# A helical minibinder against a nuclear transport factor 2 family protein

A protein surface that mixes nonpolar side chains with charges and exposed backbone sets a binder two tasks at once. It must cover the nonpolar atoms closely enough to displace water, and it must offer new partners to any polar groups it buries along the way. Here that surface belongs to a bacterial nuclear transport factor 2 family protein, and the design is a helical minibinder of 68 residues. Nothing here is measured: all structures and outcomes are computed predictions.

Target sequence: MPDTTNTKSDLEILTQLNADFLASVQNGDVRRFEQILAEDFMASLPDFLLRDKKQFLDMMAAPRPFGELKADDVRIRLLGDFAIIHAHMTFRTADGVRRQGRYTDDWQRRDGKWLCVAANTFWEP

Starting binder: MKKYTKRQLELYEKYRKRIMGYSLEEVFFGGPEFNKFLKEFAKEAEMDVEEAYDLIFEKYAKERRRQQ

Structure prediction before any mutation:
Amino acid sequence: MPDTTNTKSDLEILTQLNADFLASVQNGDVRRFEQILAEDFMASLPDFLLRDKKQFLDMMAAPRPFGELKADDVRIRLLGDFAIIHAHMTFRTADGVRRQGRYTDDWQRRDGKWLCVAANTFWEP
Amino acid sequence: MKKYTKRQLELYEKYRKRIMGYSLEEVFFGGPEFNKFLKEFAKEAEMDVEEAYDLIFEKYAKERRRQQ
Repeated sequence: MPDTTNTKSDLEILTQLNADFLASVQNGDVRRFEQILAEDFMASLPDFLLRDKKQFLDMMAAPRPFGELKADDVRIRLLGDFAIIHAHMTFRTADGVRRQGRYTDDWQRRDGKWLCVAANTFWEP
Repeated sequence: MKKYTKRQLELYEKYRKRIMGYSLEEVFFGGPEFNKFLKEFAKEAEMDVEEAYDLIFEKYAKERRRQQ
């Protein structure tokens, strides 16, 4: 039986996954998203539309018109095989204007692997 | 809640089709084509750019929900 004990805690794993998610948004990294998003992943985005994994990845494949995407005020809540990552985010528009928002990402451990099952983003003026 | 003049709301309606043609990421993240339009809109509407953005985004988001 193949279970090599992973010495990283769930908190350490989810911290890295949060960083990977943000980097993937910033860089349009569809390949990394394929690995970390659940097949039933859905996103609620600030235009009030619900998008499935395919629709979300199609968005991520387009050129990124912003820079310096960063999270702060990060709170990871471990709830057994489920976890919620809460964060504030900032970014810079193409013209250098700073804007902000908040997000929550919902993660579920499936067959020993954490996958993102939902992302929720909202605009903060 | 911010209040907008009748003229400013009418100006939004004048440009509504163009505004709805921008992708979510262009509008939310401030892409270069949208930013150019936003500045022109703000000037014509006699609004500061951030006020114009709030007007446009609020209506943009509501309208996009209806179109899906």

Each variant is made from the best design so far, called the baseline, and is compared with it. All edits are in the binder.

## Helix 2 and the target's nonpolar surface

The first variant combines L24->F and F28->W in helix 2 with Y53->D in helix 4. The starting design has no reliable placement on the target, so the old residues have no contacts to describe. The variant behaves as an improved binder in the prediction and becomes the baseline.

Binder F24 now rests against target L45, P46, D47 and M59. Binder W28 lies among target P46, M89, F91, R99 and W123, and its backbone forms a hydrogen bond to R99. The same arginine makes a salt bridge with binder D53. The larger rings plausibly cover more nonpolar surface, while the carboxylate supplies a countercharge that tyrosine lacks. Because the edits arrive together, their shares of the gain are unknown.

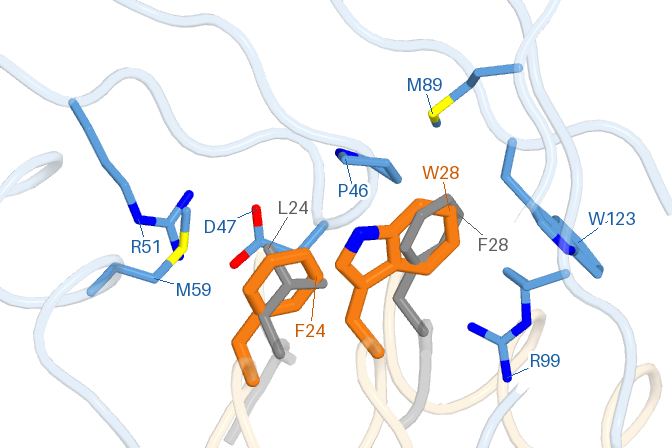
Edits F28->W and L24->F, with old side chains in gray, new ones in orange, and target residues including P46, M59, R99 and W123 in blue. The close-ups each come from a single predicted structure, whose polar contacts are dashed; the text counts only contacts that most of the models share.

The next variant pairs E25->D with Q68->E. In the baseline, binder E25 lies against target M59, and binder Q68 against target L49. The pair is expected to lower affinity sharply, and the binder no longer finds a definite position. Aspartate may be too short to reach the methionine, though the added charge at the chain's end could also matter.

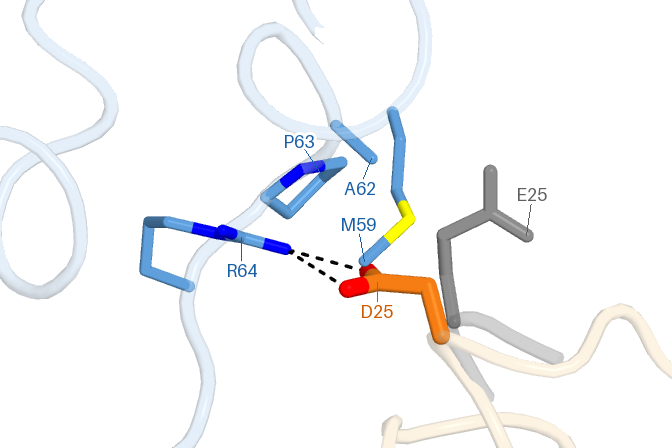
E25->D beside target M59, A62, P63 and R64.

F29->L, G30->E and K62->R come together. Binder F29 contacts target R64, P65, F66 and F91, whereas G30 only grazes target P65 and T93, and K62 target F48. The model suggests that the edits leave affinity far lower than before, with no dependable complex. Losing the broad aromatic face is a plausible cause, as is restricting the loop by replacing its glycine.

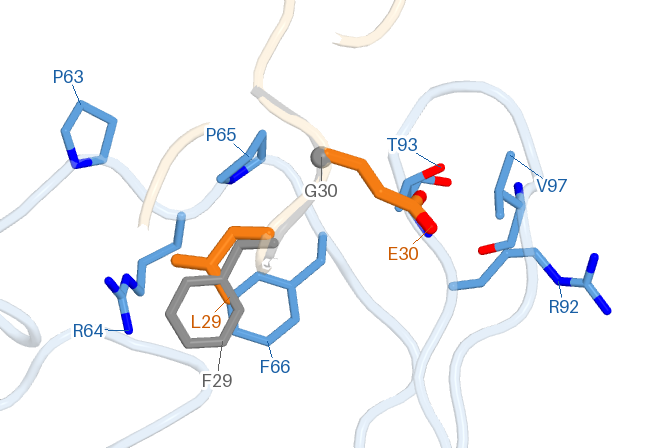
F29->L and G30->E laid onto the baseline pose, near target R64, P65, F66 and T93.

## The target's D95 loop and W123, and the contacts around them

Another variant carries N35->Y, E50->Q and F57->V. Binder N35 touches target D95, E50 brushes target V97 and R98, and F57 sits against target P46 and W123. With these edits present, the binder's hold is predicted to loosen.

Binder Y35 reaches target D95 and V97, and Q50 hydrogen-bonds to the backbone of target R98, but V57 keeps only target W123. Elsewhere, binder W28 loses its packing against target R99, F29 leaves target F91, and K39 gives up a salt bridge to target D95. The new contacts apparently fail to repay these losses.

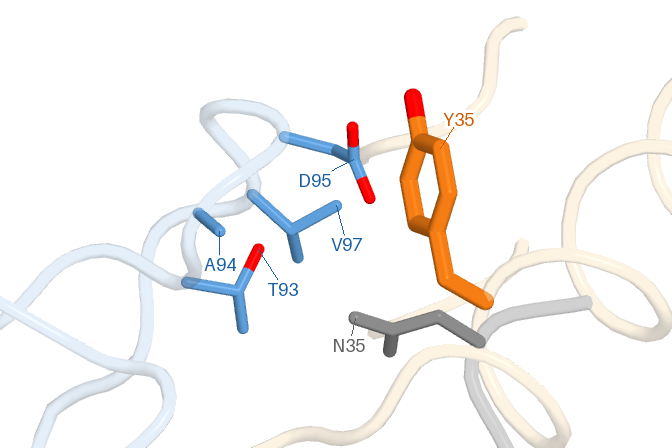
N35->Y beside target T93, A94, D95 and V97.

F29->Q replaces the ring that meets target P65, F66 and F91. It comes with R64->H, at a binder arginine that pairs with target D47 but lies near the positive charge of target R51. Carrying both, the modelled complex appears far less stable than the baseline and has no settled geometry. An amide is probably a poor match for those nonpolar rings, and a largely neutral histidine is unlikely to preserve the salt bridge.

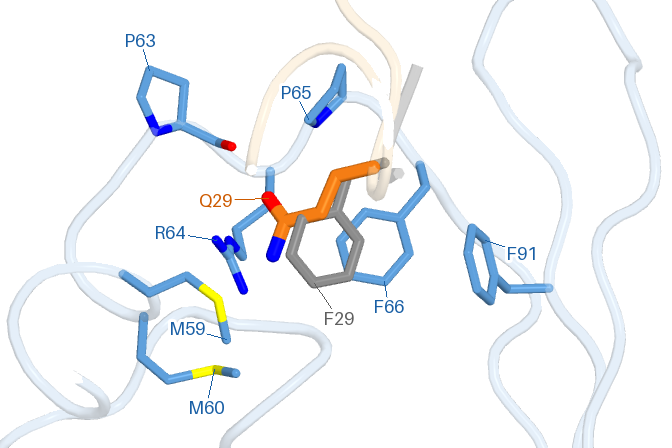
F29->Q laid onto the baseline pose, among target M59, M60, P65, F66 and F91.

E25->A, N35->W and V49->T alter residues that touch target M59, D95 and, faintly, V97, respectively. This variant is predicted to behave as a badly compromised binder. Its placement is too uncertain to show whether the trimmed glutamate, the bulky indole or the added hydroxyl is responsible.

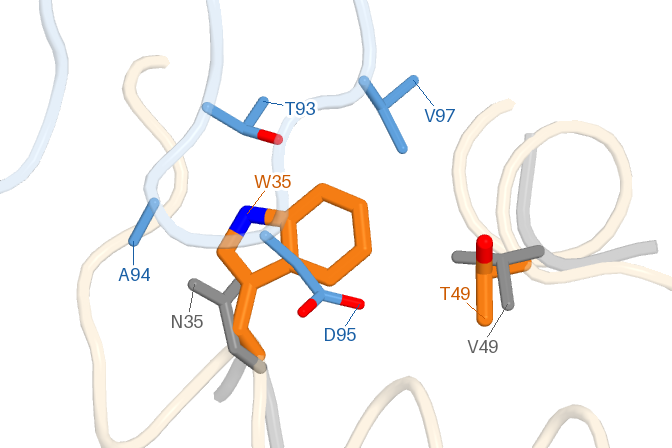
N35->W and V49->T near target T93, A94, D95 and V97.

K39->N, made alone, changes the helix 3 lysine that forms a salt bridge with target D95. It is expected to leave affinity about intact, and the baseline keeps K39. The asparagine hydrogen-bonds to the same aspartate, which suggests that a neutral donor serves here about as well as a positive charge.

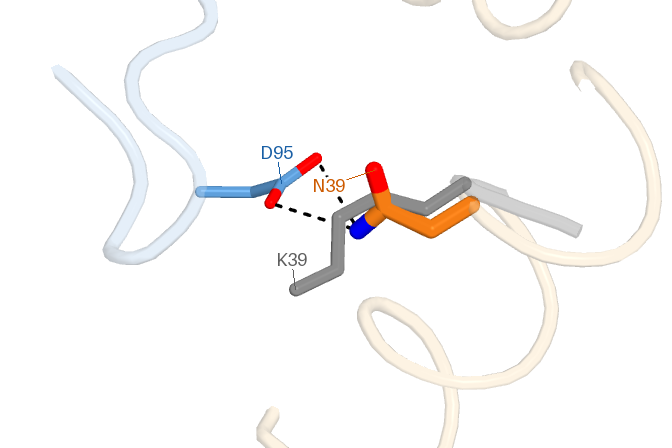
K39->N beside target D95.

E25->P and D54->Q replace residues lying against target M59 and W123, respectively. The model puts affinity far below that of the baseline and yields no trustworthy arrangement. Proline restricts the backbone and removes an amide hydrogen, so it may disturb helix 2, but its effect cannot be separated from that of the glutamine.

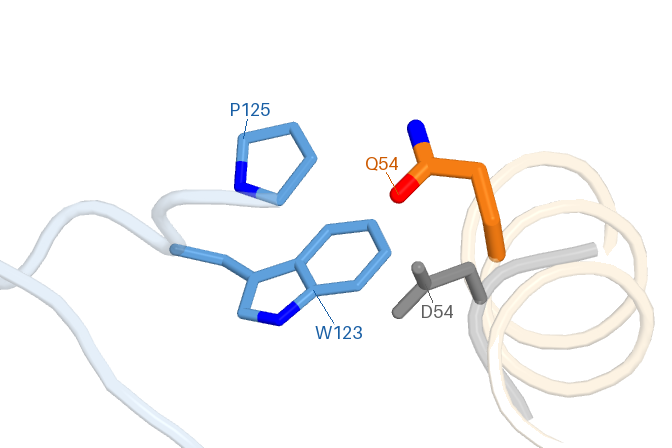
D54->Q beside target W123 and P125.

## Helices 2 and 4 along the target's P46 loop

D53->E, A61->K and R65->M all fall in helix 4, where binder D53 pairs with target R99, and both A61 and R65 touch target F48. With these edits, the predicted hold loosens greatly and no clear docking remains. The longer acid may misalign the salt bridge, or lysine may sit poorly beside the aromatic ring.

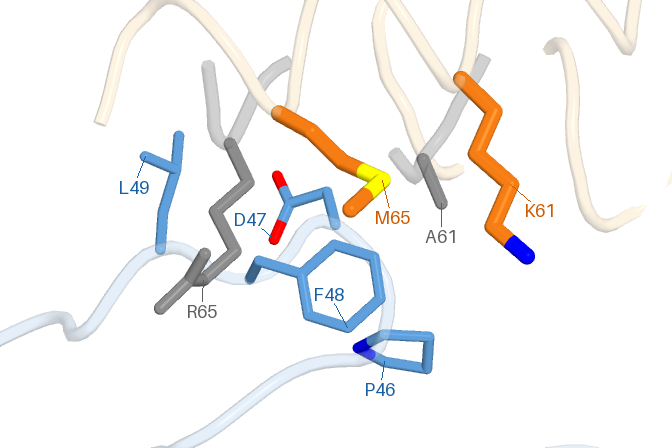
R65->M and A61->K along target P46, D47, F48 and L49.

F29->L returns, now with F57->M and A61->E. Binder F29 lies against target R64, P65, F66 and F91, F57 against target P46 and W123, and A61 against target F48. The computed complex appears much less stable than the baseline and loses its defined orientation. Suspicion falls again on the missing ring at position 29, and also on a new acid near target D47.

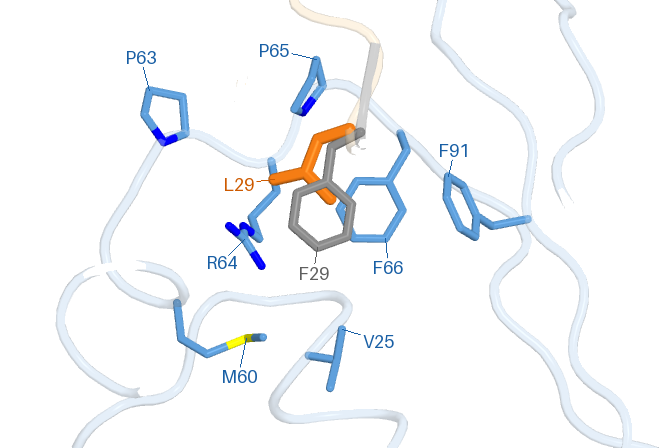
F29->L laid onto the baseline pose, near target M60, P65, F66 and F91.

F24->R changes the ring that covers target L45, P46, D47 and M59, while D54->I changes a neighbor of target W123. The variant behaves as a severely weakened binder in the model, without a credible bound position. Although arginine could in principle pair with target D47, it would probably be ill suited to these mostly nonpolar surroundings, with target R51 nearby.

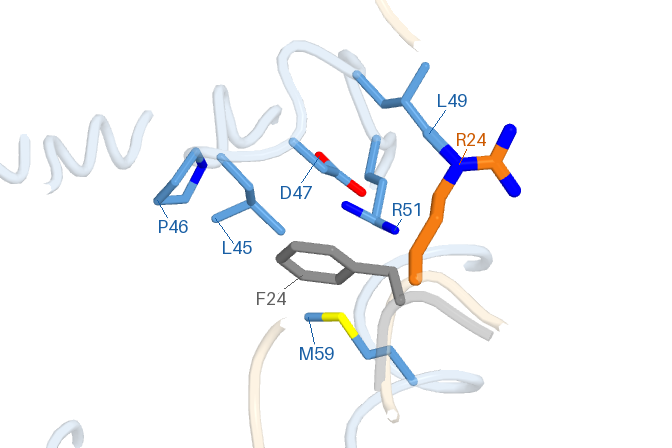
F24->R among target L45, P46, D47, R51 and M59.

E25->V, G30->P and D54->E affect, in turn, the contact with target M59, a light touch on target P65 and T93, and the contact with target W123. Together they are expected to reduce affinity steeply, and no contacts can be assigned with confidence. Valine is a weak helix former and proline cannot adopt many of glycine's conformations, so the cause may lie in backbone shape.

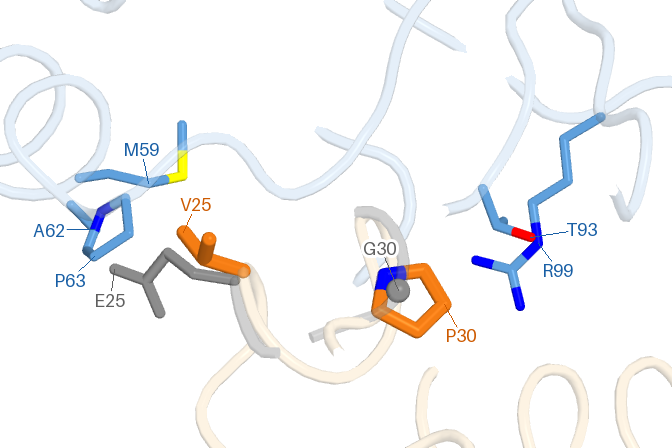
G30->P and E25->V near target M59, P63, T93 and R99.

## The target's T93 to R99 segment and the surface between P46 and W123

N35->Q lengthens the amide beside target D95, and A61->L enlarges the small side chain beside target F48. The model suggests that the pair leaves affinity higher than before, and this variant becomes the baseline.

Binder Q35 hydrogen-bonds to target T93, and L61 spans target P46, D47 and W123. Hydrogen bonds also appear from the backbone of binder V27 to target R99, and from binder E50 to the backbone of target R98. Some packing is traded: target M59 passes from binder F24 to F29, while binder D54 and F57 lose target W123 and P46, respectively. Longer reach at either edited position could explain the gain, with leucine supplying nonpolar bulk without the charge of the lysine and glutamate tried earlier.

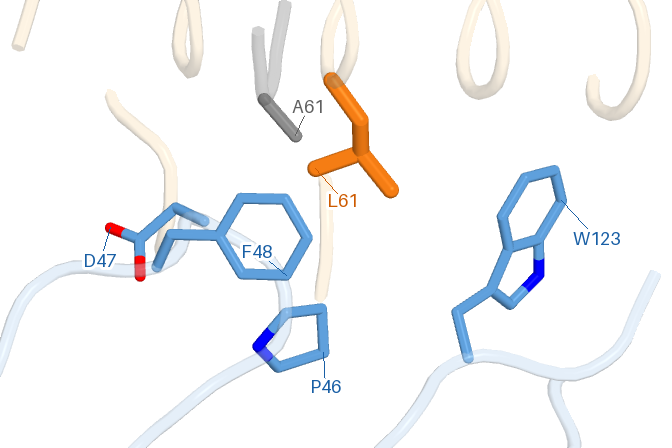
A61->L among target P46, D47, F48 and W123.

E50->D shortens the acid that bonds to the backbone of target R98. With this edit present, the predicted hold stays about the same, and the baseline keeps E50. Aspartate also bonds to that backbone, so either length seems adequate. A new contact between binder D54 and target P125 brings no evident benefit.

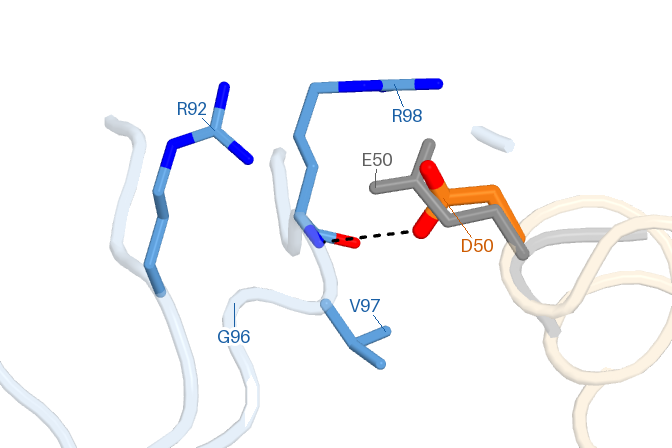
E50->D near target R92, G96, V97 and R98.

## The aromatic face of helix 2

F24->Y adds only a hydroxyl to the ring resting on target L45, P46 and D47. Carrying it, the predicted complex appears far less stable than the baseline, and the binder cannot be placed reliably. Here the loss belongs to one edit. The hydroxyl probably lacks either room or a hydrogen-bond partner to replace the water it must shed.

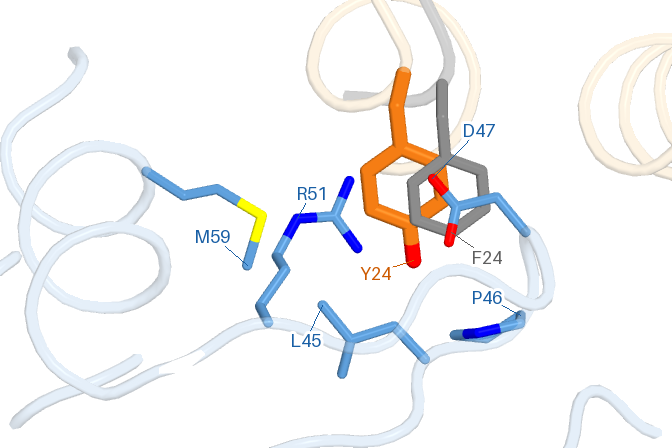
F24->Y among target L45, P46, D47, R51 and M59.

F24->V replaces the same ring, while K39->Q replaces the salt-bridge partner of target D95. The variant is predicted to be a much poorer binder, with no well-defined interface. Since a neutral amide is tolerated at position 39 in the earlier baseline, the likelier cause is a valine too small to cover the phenylalanine's surface.

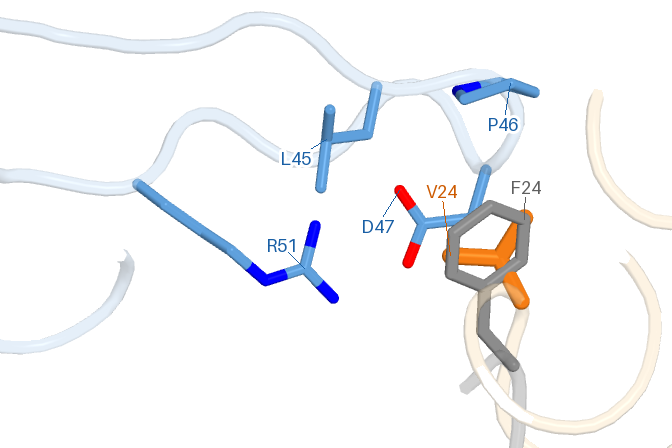
F24->V beside target L45, P46, D47 and R51.

F29->Y, G31->N and L61->I follow. Binder F29 touches target M59, P65, F66 and F91, G31 skims target P65, and L61 meets target P46, D47 and W123. The edits are expected to lower affinity greatly, although a bound arrangement persists.

Binder Y29 exchanges target M59 for R64, and N31 remains marginal. Binder I61 touches target D47 and F48 but loses P46 and W123. Isoleucine branches closer to the backbone and may lack leucine's reach, and the tyrosine hydroxyl may be costly to bury.

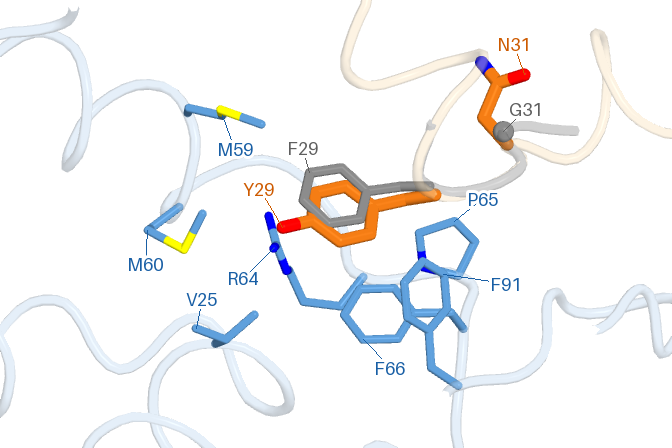
F29->Y and G31->N near target M59, R64, P65, F66 and F91.

## The middle of helix 4

F57->M, now alone, replaces the ring lying against target R99 and W123. The model suggests that it raises affinity, and the variant becomes the baseline.

Methionine keeps the same partners, so its own contacts do not explain the gain. Elsewhere, binder F24 regains target M59, Q35 touches target D95, and G30 forms a backbone-to-backbone hydrogen bond with target A94, while binder Q68 loses a bond to the backbone of target D47. A flexible side chain may let the whole interface settle more closely. The result also suggests that the earlier loss involving F57->M stems from its companion edits, though the baseline differs.

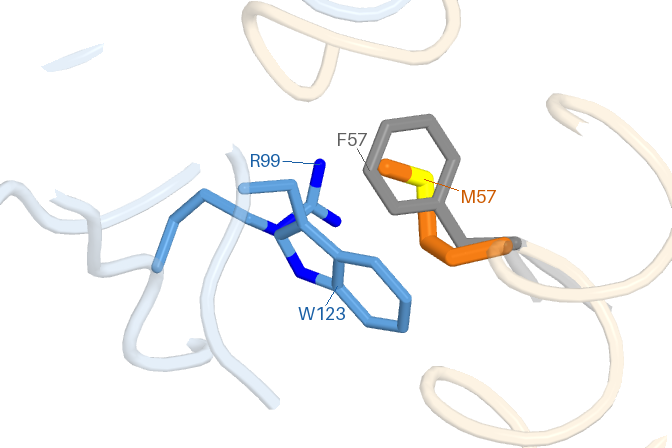
F57->M beside target R99 and W123.

K62->R exchanges one cation for another at a position with no lasting target contact. With it, the binder's hold is predicted to remain much as it is, and the baseline keeps K62. Arginine likewise finds no steady partner, which probably explains the indifference, even though binder F24 slips away from target M59.

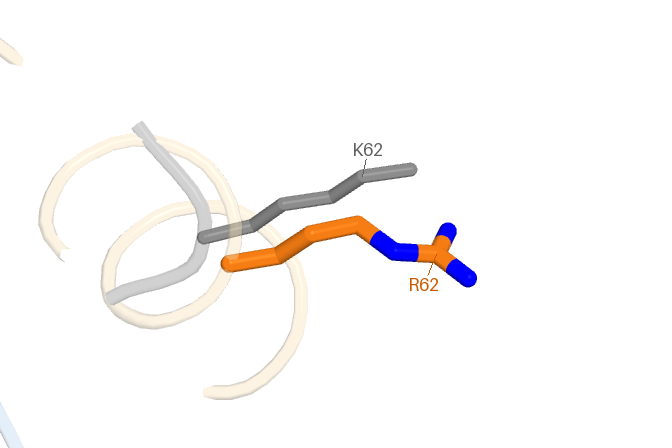
K62->R, with no target residue close enough to be drawn.

## The interface as a whole

The best design carries L24->F, F28->W, N35->Q, Y53->D, F57->M and A61->L. It is predicted to bind far better than the starting design, through a confidently modelled interface.

Final binder: MKKYTKRQLELYEKYRKRIMGYSFEEVWFGGPEFQKFLKEFAKEAEMDVEEADDLIMEKYLKERRRQQ

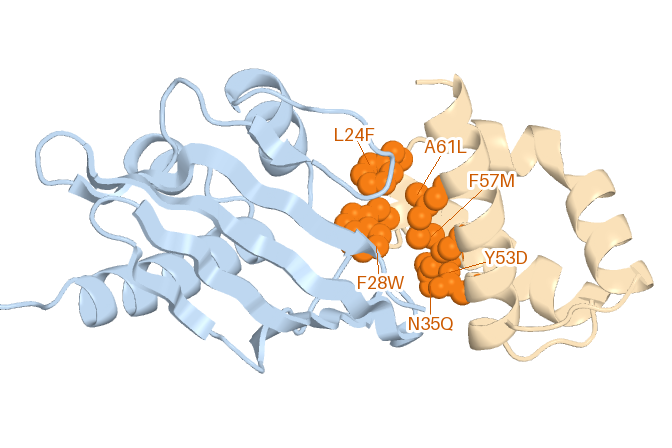
The final complex, with the target in pale blue, the binder in pale orange, and side chains that differ from the start as orange spheres.

The predictions favor an aromatic face on binder helix 2: phenylalanine at 24 against target L45, P46, D47 and M59, tryptophan at 28 among target P46, M89, F91, R99 and W123, and phenylalanine at 29 against target M59, M60, P65 and F66. On helix 4 they favor nonpolar, nonaromatic side chains around target W123, with methionine at 57 and leucine at 61.

Polar partners surround this core. Target R99 is met by binder D53 and the backbone of binder V27 and W28, target T93 by binder Q35, target A94 by the backbone of binder G30, and target D47 by binder R64. The binder has some latitude at its other polar positions, where lysine or asparagine serves at 39, either acid at 50, and lysine or arginine at 62.

The clearest thing to avoid is tyrosine at binder position 24, and variants with arginine or valine there also fare badly. The predictions likewise disfavor every variant that replaces binder E25, F29, G30 or D54, puts an aromatic ring at 35, or puts a charge at 61. Those edits always come with others, so they are cautions against combinations, and the cost of each alone remains unknown.